Side-chain replacements in a nanobody against a Thalassotalea STAS/SEC14 protein

The target is a STAS/SEC14 domain-containing protein from Thalassotalea, and the sequence used here may be a single domain of it.

Target sequence: MLNVTLQPNYGVVIFELDGQLSVQDFIHAAHKIDPYIDHAGGLKGGLVCVLGWPVWESFAAFSQHLAFIRNHHHHMAKVAIVSNSTSFKLFAPIYGTSLQCQIKCFAIDAIESGKDWILAD

The binder is a nanobody (VHH) that starts from this sequence: EVQLVESGGGLVQPGGSLTLSCAASGFTFSDYYMAWYRQAPGKKRELVAFITIAGNAFYMDSVKGRFTISRDNAKNSVYLQMNSLRAEDTAVYYCAARPGLYLPWSWGQGTLVTVSS

A model of the two together, with the target as the first chain:
């Protein structure tokens, strides 16, 4: 399940990845954020809360997740990853190739620090 | 209105076990993230264990392998099983609930756990 919360007053989107992920999850996510991106020209950042080891419903869901990242990362200046320390180690090598946005990891109990970091100039 | 009532605290010897319970009411329990925090005298309140809506559990490093968080959506309850208790586990333990990770926690009143010889 992917929960998406848009905070338009801050230009922040919050993704909560909990349990199994589907193709429909990413379609709903794009539907929710794309009108804001089109109107505002982008987001200040995304808060990505990884609440367990990613489990995709199908290969199509995994492919849709990759397509969603490819299509949307250019519209976010900062990406805060909220997870335990083990998840940080797992995600850092995946993004270790020359991504153009700022990425920083935060512990599961530091979600407000992640949001504050996104909102800082 | 979110209501959280902790129970099961008490005095226990080092190496002992204790089960904390939190009875929840006033909200759709199955839609909320649940956690246990603790606060020792002179220290900041800290996350002990966190359980997601889907049932994924997270622990602070010092309690991994000793503590287990669980939830029972049929009973609107969250539990903390504490084994191999140490003196440094002495604290007031708080139940917490929130419907989204970006929202503030709602807190219970706390239950005291004392680990002493």

Residues are numbered sequentially along each chain, not by an antibody scheme. The site on the target spans strand residues such as Asn3, Thr5, Ile14, Glu16, Asp18 and Cys49, loop residues such as Leu51, Gly52, Asn84, Ile108 and Asp109, and the helical Ile111 and Lys115. All structures and binding effects described here are computed, not measured. Each candidate is compared with its parent sequence, the best design up to that point.

1. Q: What happens with Y102R, which puts arginine in place of a tyrosine in the binder's CDR3? A: The candidate comes out far behind in the prediction. Tyr102 rests against the target's Thr5 and Ile14, whereas the arginine variant cannot be placed on the target with confidence. A charged group is probably a poor partner for the hydrocarbon side chain of Ile14. The starting design remains the parent sequence.

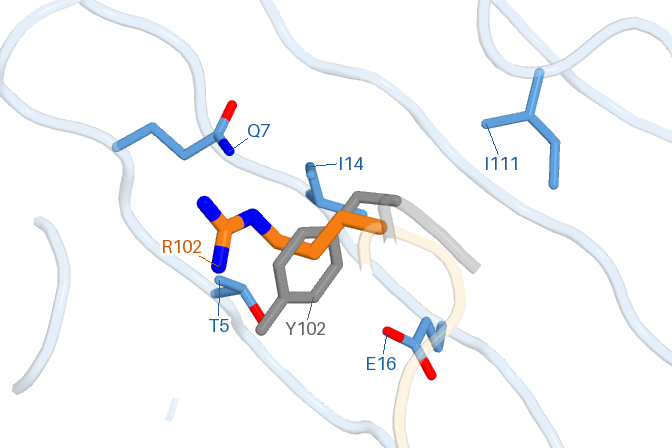
Y102R, with the old side chain in gray, the new one in orange, and target residues including Thr5, Ile14 and Ile111 in blue. Throughout, dashed lines are the polar contacts of just the one model drawn; the text counts only contacts that most of the models share.

2. Q: How does T52V, in CDR2, affect the design? A: Computed binding goes down sharply, and the replacement is dropped. Thr52 hydrogen-bonds to the target's Asp18 and lies against both Asp18 and Leu51; with valine, no reliable pose emerges. Valine has nearly the shape of threonine but carries a methyl where the hydroxyl was, which suggests that the hydrogen bond is what matters.

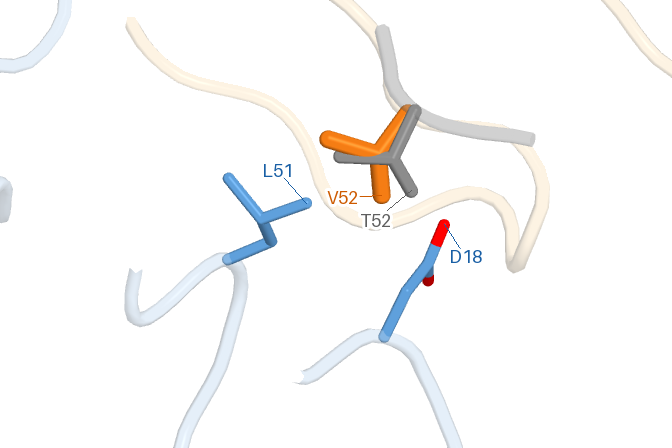
T52V beside the target's Asp18 and Leu51.

3. Q: What does L101K do in CDR3? A: It is predicted to impair binding severely, so leucine stays. Leu101 nestles among the target's Glu16, Cys49, Leu51 and Ile111, and its backbone hydrogen-bonds to Glu16. The lysine variant has no dependable placement. Although Glu16 offers an opposite charge, the cost of burying an amine among otherwise nonpolar neighbors probably outweighs any attraction.

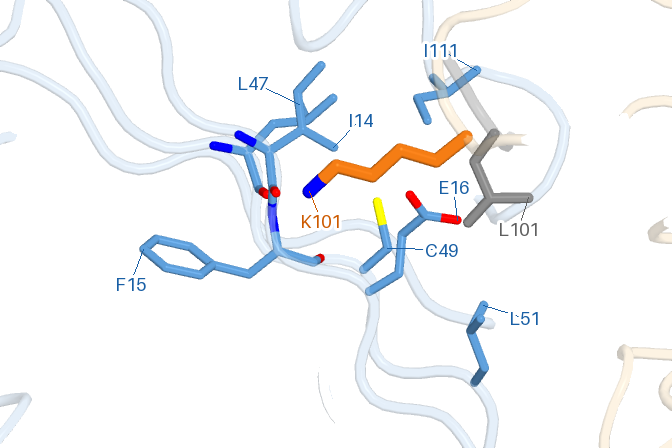
L101K laid onto the parent's pose, among target residues including Glu16, Cys49, Leu51 and Ile111.

4. Q: How does the candidate with F50V in CDR2 fare? A: It is predicted to bind worse and is set aside. The ring of Phe50 leans on the target's Ile108, and with valine the complex becomes uncertain. Valine is also hydrophobic, but it may be too short to reach Ile108 or to support the neighboring binder side chains.

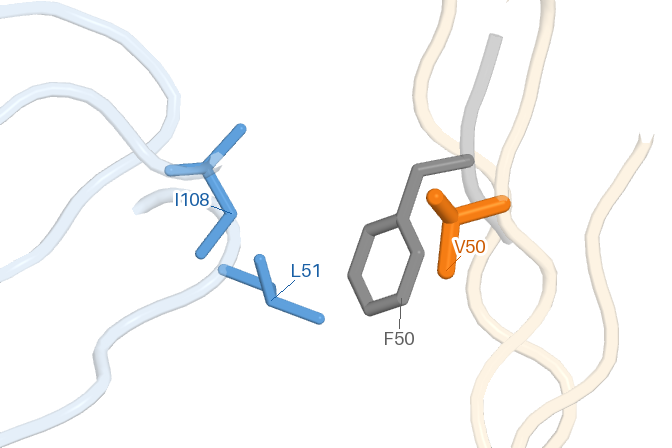
F50V with the target's Leu51 and Ile108.

5. Q: What follows from R98Y, near the start of CDR3? A: The modelled interface deteriorates greatly, and arginine is retained. Arg98 only grazes the target's Ile111, yet the tyrosine variant yields no trustworthy complex. The contacts do not explain so large an effect, though a role for Arg98 in shaping the loop is possible.

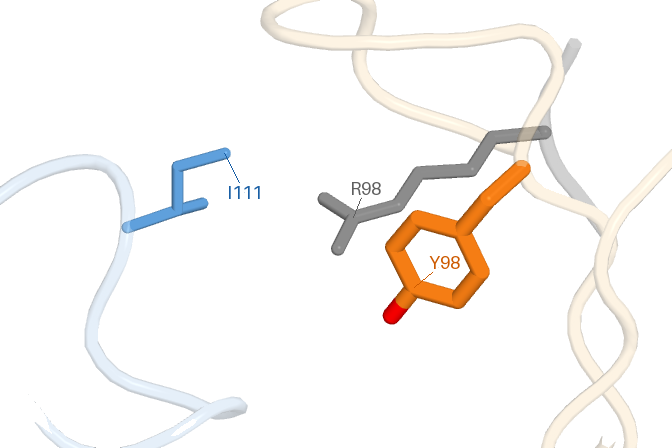
R98Y superimposed on the parent's pose, near the target's Ile111.

6. Q: What is the effect of T52Y, which places an aromatic hydroxyl in CDR2? A: This candidate is predicted to bind far worse and is not kept. Threonine's hydrogen bond to the target's Asp18 and its contact with Leu51 give way to an unresolved binding mode. Tyrosine holds its hydroxyl much farther from the backbone, and its ring probably crowds this close approach between the chains.

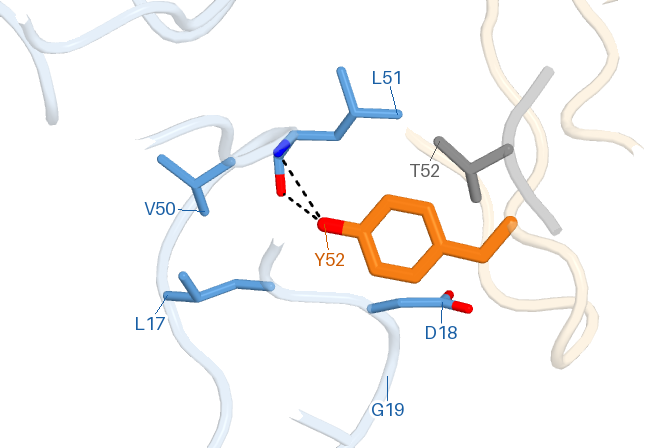
T52Y amid the target's Leu17, Asp18, Gly19, Val50 and Leu51.

7. Q: How does T52I compare with the parent sequence? A: It comes out far behind in the prediction, leaving the parent unchanged. Isoleucine might seem suited to the target's Leu51, which Thr52 touches, but the variant finds no convincing pose. Like valine, it cannot hydrogen-bond to Asp18 through its side chain, and it would likely press hydrocarbon against that carboxylate.

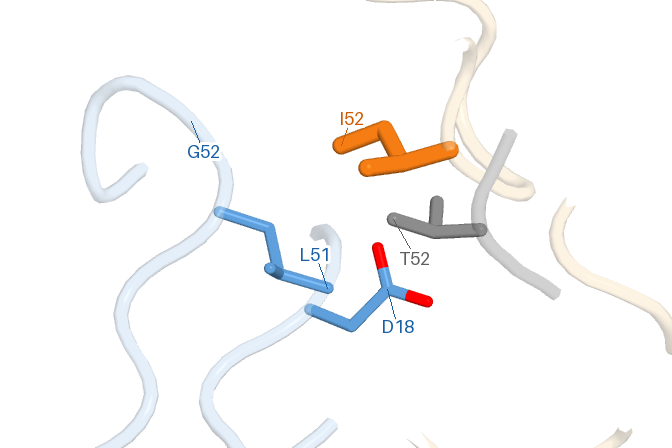
T52I next to the target's Asp18, Leu51 and Gly52.

8. Q: What happens when CDR2 carries A54N? A: Computed binding falls steeply, so alanine stays. Ala54 sits against the target's Asp18 and hydrogen-bonds to it through the backbone. The asparagine variant cannot be positioned reliably. Its larger side chain may keep this turn of the loop from closing around the aspartate.

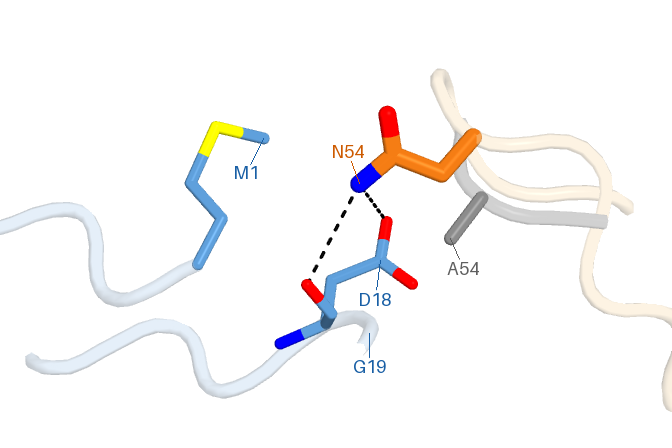
A54N with the target's Met1, Asp18 and Gly19.

9. Q: How does the interface respond to Y33V in CDR1? A: The replacement is predicted to impair binding greatly and is discarded. Tyr33 hydrogen-bonds to the target's Glu16 and lies along Glu16 and Leu51. With valine the docking is uncertain, plausibly because a short nonpolar side chain supplies neither the hydroxyl nor the reach of the ring.

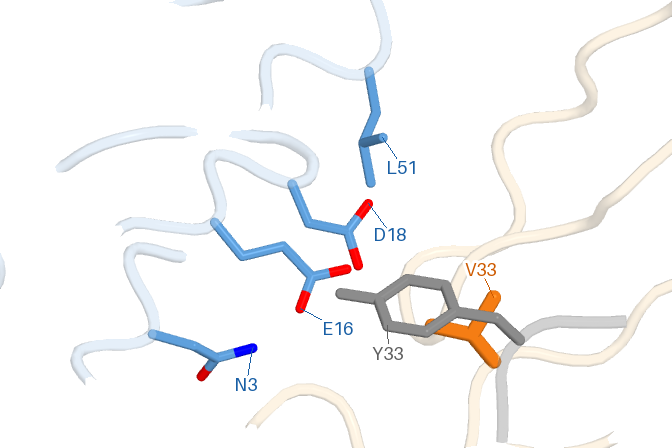
Y33V facing the target's Asn3, Glu16, Asp18 and Leu51.

10. Q: What comes of F58Y, which adds a hydroxyl to a CDR2 ring? A: The candidate is predicted to bind worse, and the starting design is still the parent. Phe58 contacts the target's Leu51 and Asn84, while the tyrosine version settles into no clear pose. The extra hydroxyl may lack room against these target loops, or lose its water without gaining a partner.

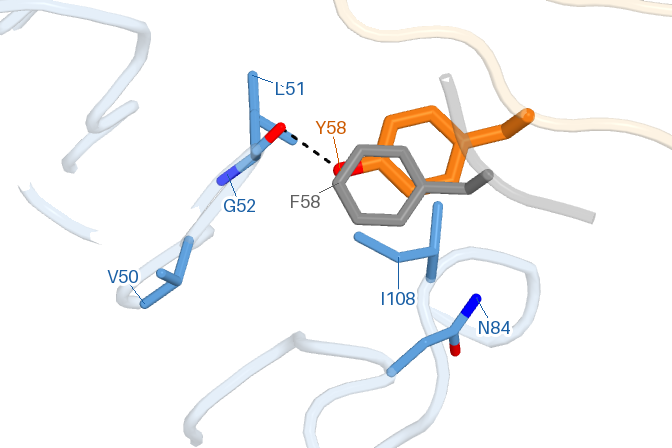
F58Y near target residues including Leu51, Asn84 and Ile108.

11. Q: What does Y102M do in CDR3? A: Computed binding goes up, and this candidate becomes the parent sequence. Where tyrosine touches the target's Thr5 and Ile14, Met102 keeps Ile14 and reaches Ile111, Glu112 and Lys115. Elsewhere, the framework's Leu47 loses contact with the target's Asp109. Arginine is also long and flexible, so methionine's advantage probably lies in fitting between strand and helix without bringing a charge.

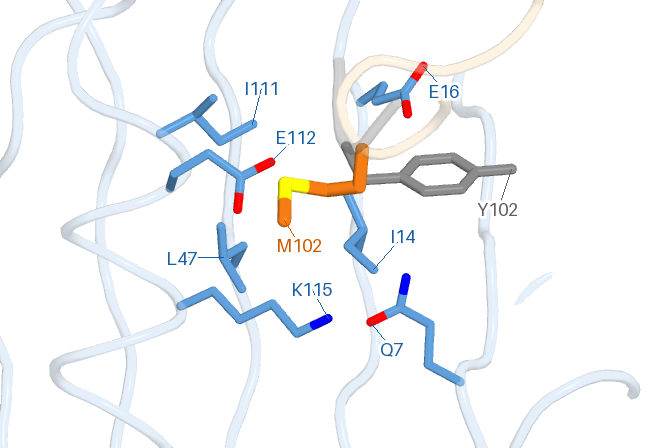
Y102M among target residues including Ile14, Ile111, Glu112 and Lys115.

12. Q: How does G100R, which gives a CDR3 glycine a long, charged side chain, turn out? A: It is predicted to improve binding and joins Y102M in the parent sequence. Gly100 only brushes the target's Glu16, whereas Arg100 lies against Asn3 and hydrogen-bonds to it. The gain plausibly comes from extending the interface to a polar residue that glycine cannot reach.

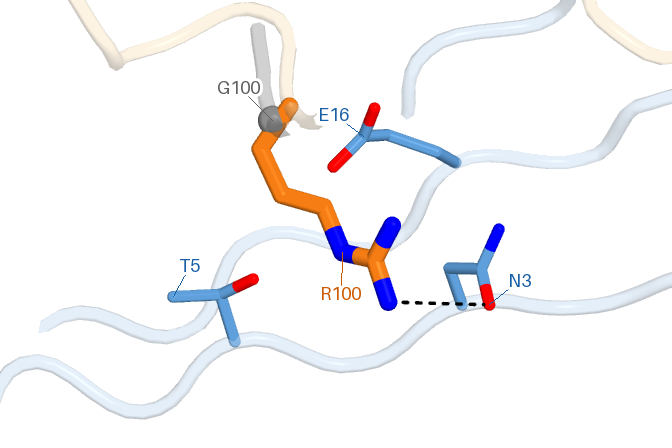
G100R with the target's Asn3, Thr5 and Glu16.

13. Q: What happens with R100M at the same position? A: The modelled interface deteriorates badly, so Arg100 is kept. Met100 touches the target's Thr5 instead of Asn3, and the hydrogen bond to Asn3 disappears. The binder's neighboring Leu101 also loses its backbone hydrogen bond to the target's Glu16. Since that bond exists even with glycine at position 100, methionine may be pulling the loop out of place.

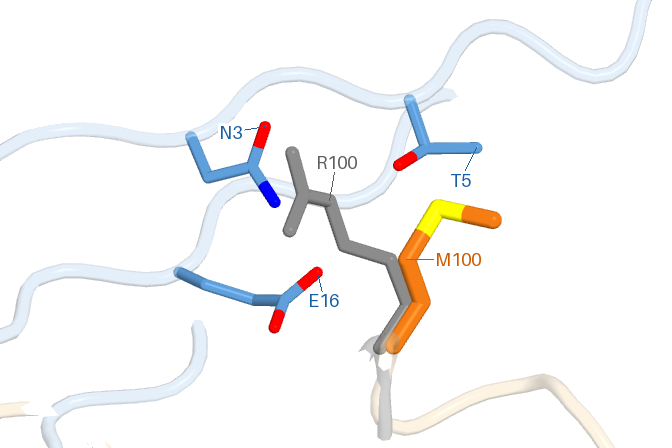
R100M with the target's Asn3, Thr5 and Glu16.

14. Q: How does the CDR2 pair T52S/F58H fare? A: It comes out ahead in the prediction, and both replacements enter the parent sequence. Ser52 keeps threonine's hydrogen bond to the target's Asp18 and its contact with Leu51, though it no longer presses against Asp18. Phe58, which in the parent touches the target's Leu51 and Ile108, becomes a histidine that keeps Ile108 and hydrogen-bonds to the Leu51 backbone. The binder's Asn56 gives up its own bond to that backbone and settles against the target's Gly52. A compact polar ring may suit this exposed backbone, but neither replacement is tested alone, so the credit cannot be divided.

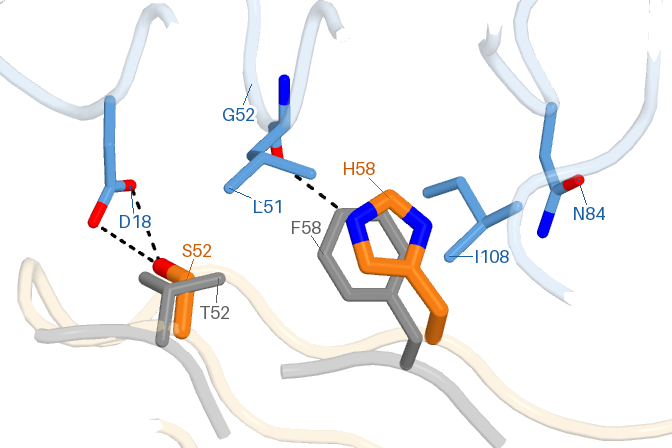
T52S/F58H with the target's Asp18, Leu51, Gly52, Asn84 and Ile108.

15. Q: What is the effect of S52Y, now with histidine at position 58? A: Computed binding goes down by a wide margin, and serine stays. Ser52 bonds to the target's Asp18 and touches Leu51, while the tyrosine variant has no credible pose. As with T52Y, the ring is probably too large to let a hydroxyl sit where Asp18 can use it.

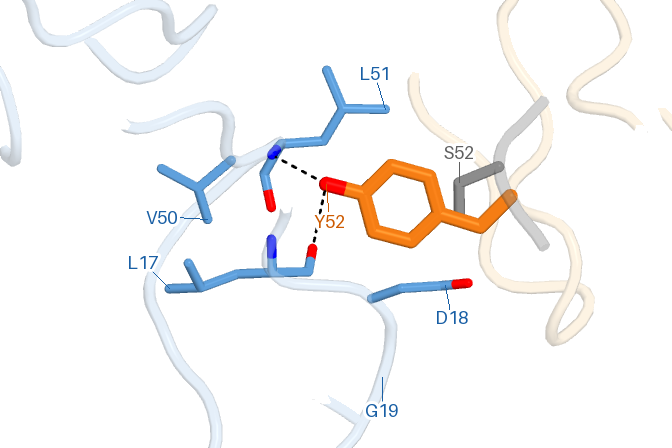
S52Y amid the target's Leu17, Asp18, Gly19, Val50 and Leu51.

16. Q: What results from Y33E/H58Q, spanning CDR1 and CDR2? A: The candidate is predicted to bind far worse, and neither replacement is kept. Tyrosine's hydrogen bond to the target's Glu16 and its contact with Leu51 are gone, and Glu33 puts a negative charge close to that of Glu16. Gln58 leaves the target's Ile108 for Asn84 and hydrogen-bonds to the backbone of Val50, Leu51 and Asn84. The binder's Phe50 gains contact with Leu51, and its Tyr59 backbone bonds to Asn84, but in CDR3 Arg100 loses its bond to Asn3 and Met102 its contact with Lys115. Charge repulsion is a likely cause, although the two replacements cannot be separated here.

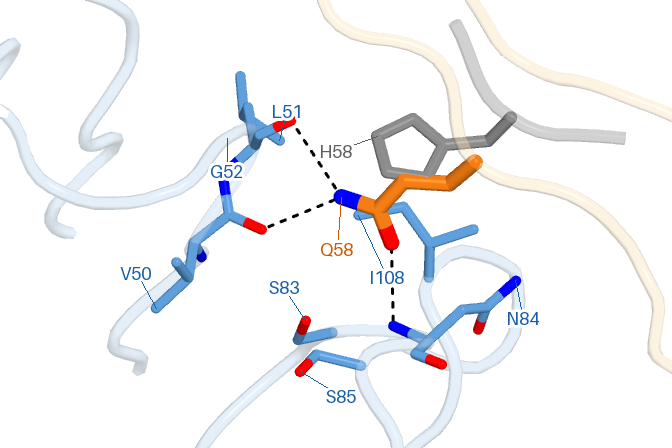
H58Q near target residues including Val50, Leu51, Asn84 and Ile108.

The best design overall is candidate 14, which carries T52S/F58H/G100R/Y102M. It is predicted to bind far better than the start, with moderate confidence in its modelled interface.

Final sequence: EVQLVESGGGLVQPGGSLTLSCAASGFTFSDYYMAWYRQAPGKKRELVAFISIAGNAHYMDSVKGRFTISRDNAKNSVYLQMNSLRAEDTAVYYCAARPRLMLPWSWGQGTLVTVSS

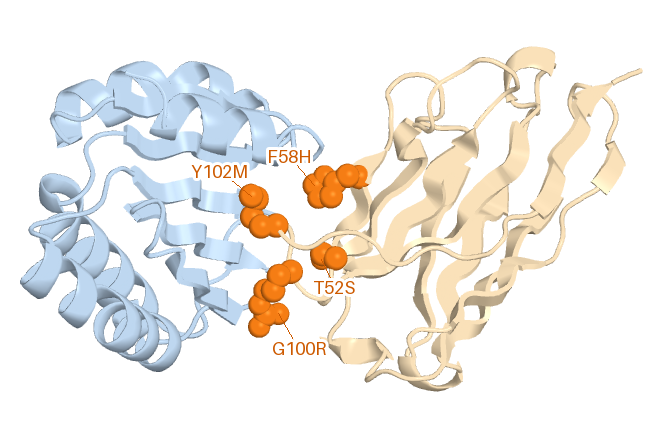
The whole final complex, with the target in pale blue, the binder in pale orange, and the side chains that differ from the start as orange spheres.

The predictions favor a binder that meets the target's Glu16 and Asp18 with neutral hydrogen-bond donors and covers the nonpolar surface beside them. Glu16 takes the hydroxyl of the binder's Tyr33 and the backbone of Leu101. Asp18 is held by CDR2, through Ser52, Asn56 and the backbone of Ile53 and Ala54. That tight spot favors a small hydroxyl side chain at position 52 and alanine over asparagine at 54.

In CDR3, the predictions favor uncharged, hydrophobic side chains at 101 and 102: leucine against the target's Cys49, Leu51 and Ile111, and methionine against Ile14, Ile111 and Lys115. Polar groups suit the flanks, with the binder's Arg100 reaching Asn3 and His58, in company with Ser52, bonding to the Leu51 backbone. Phe50 and Arg98 are worth keeping, although neither is a main contact in the final model.

The replacements to avoid, by these predictions, are a positive charge at binder position 101 or 102, a bulky or purely nonpolar side chain at 52, methionine at 100, tyrosine at 58, and a short nonpolar residue, or probably an acidic one, in place of Tyr33.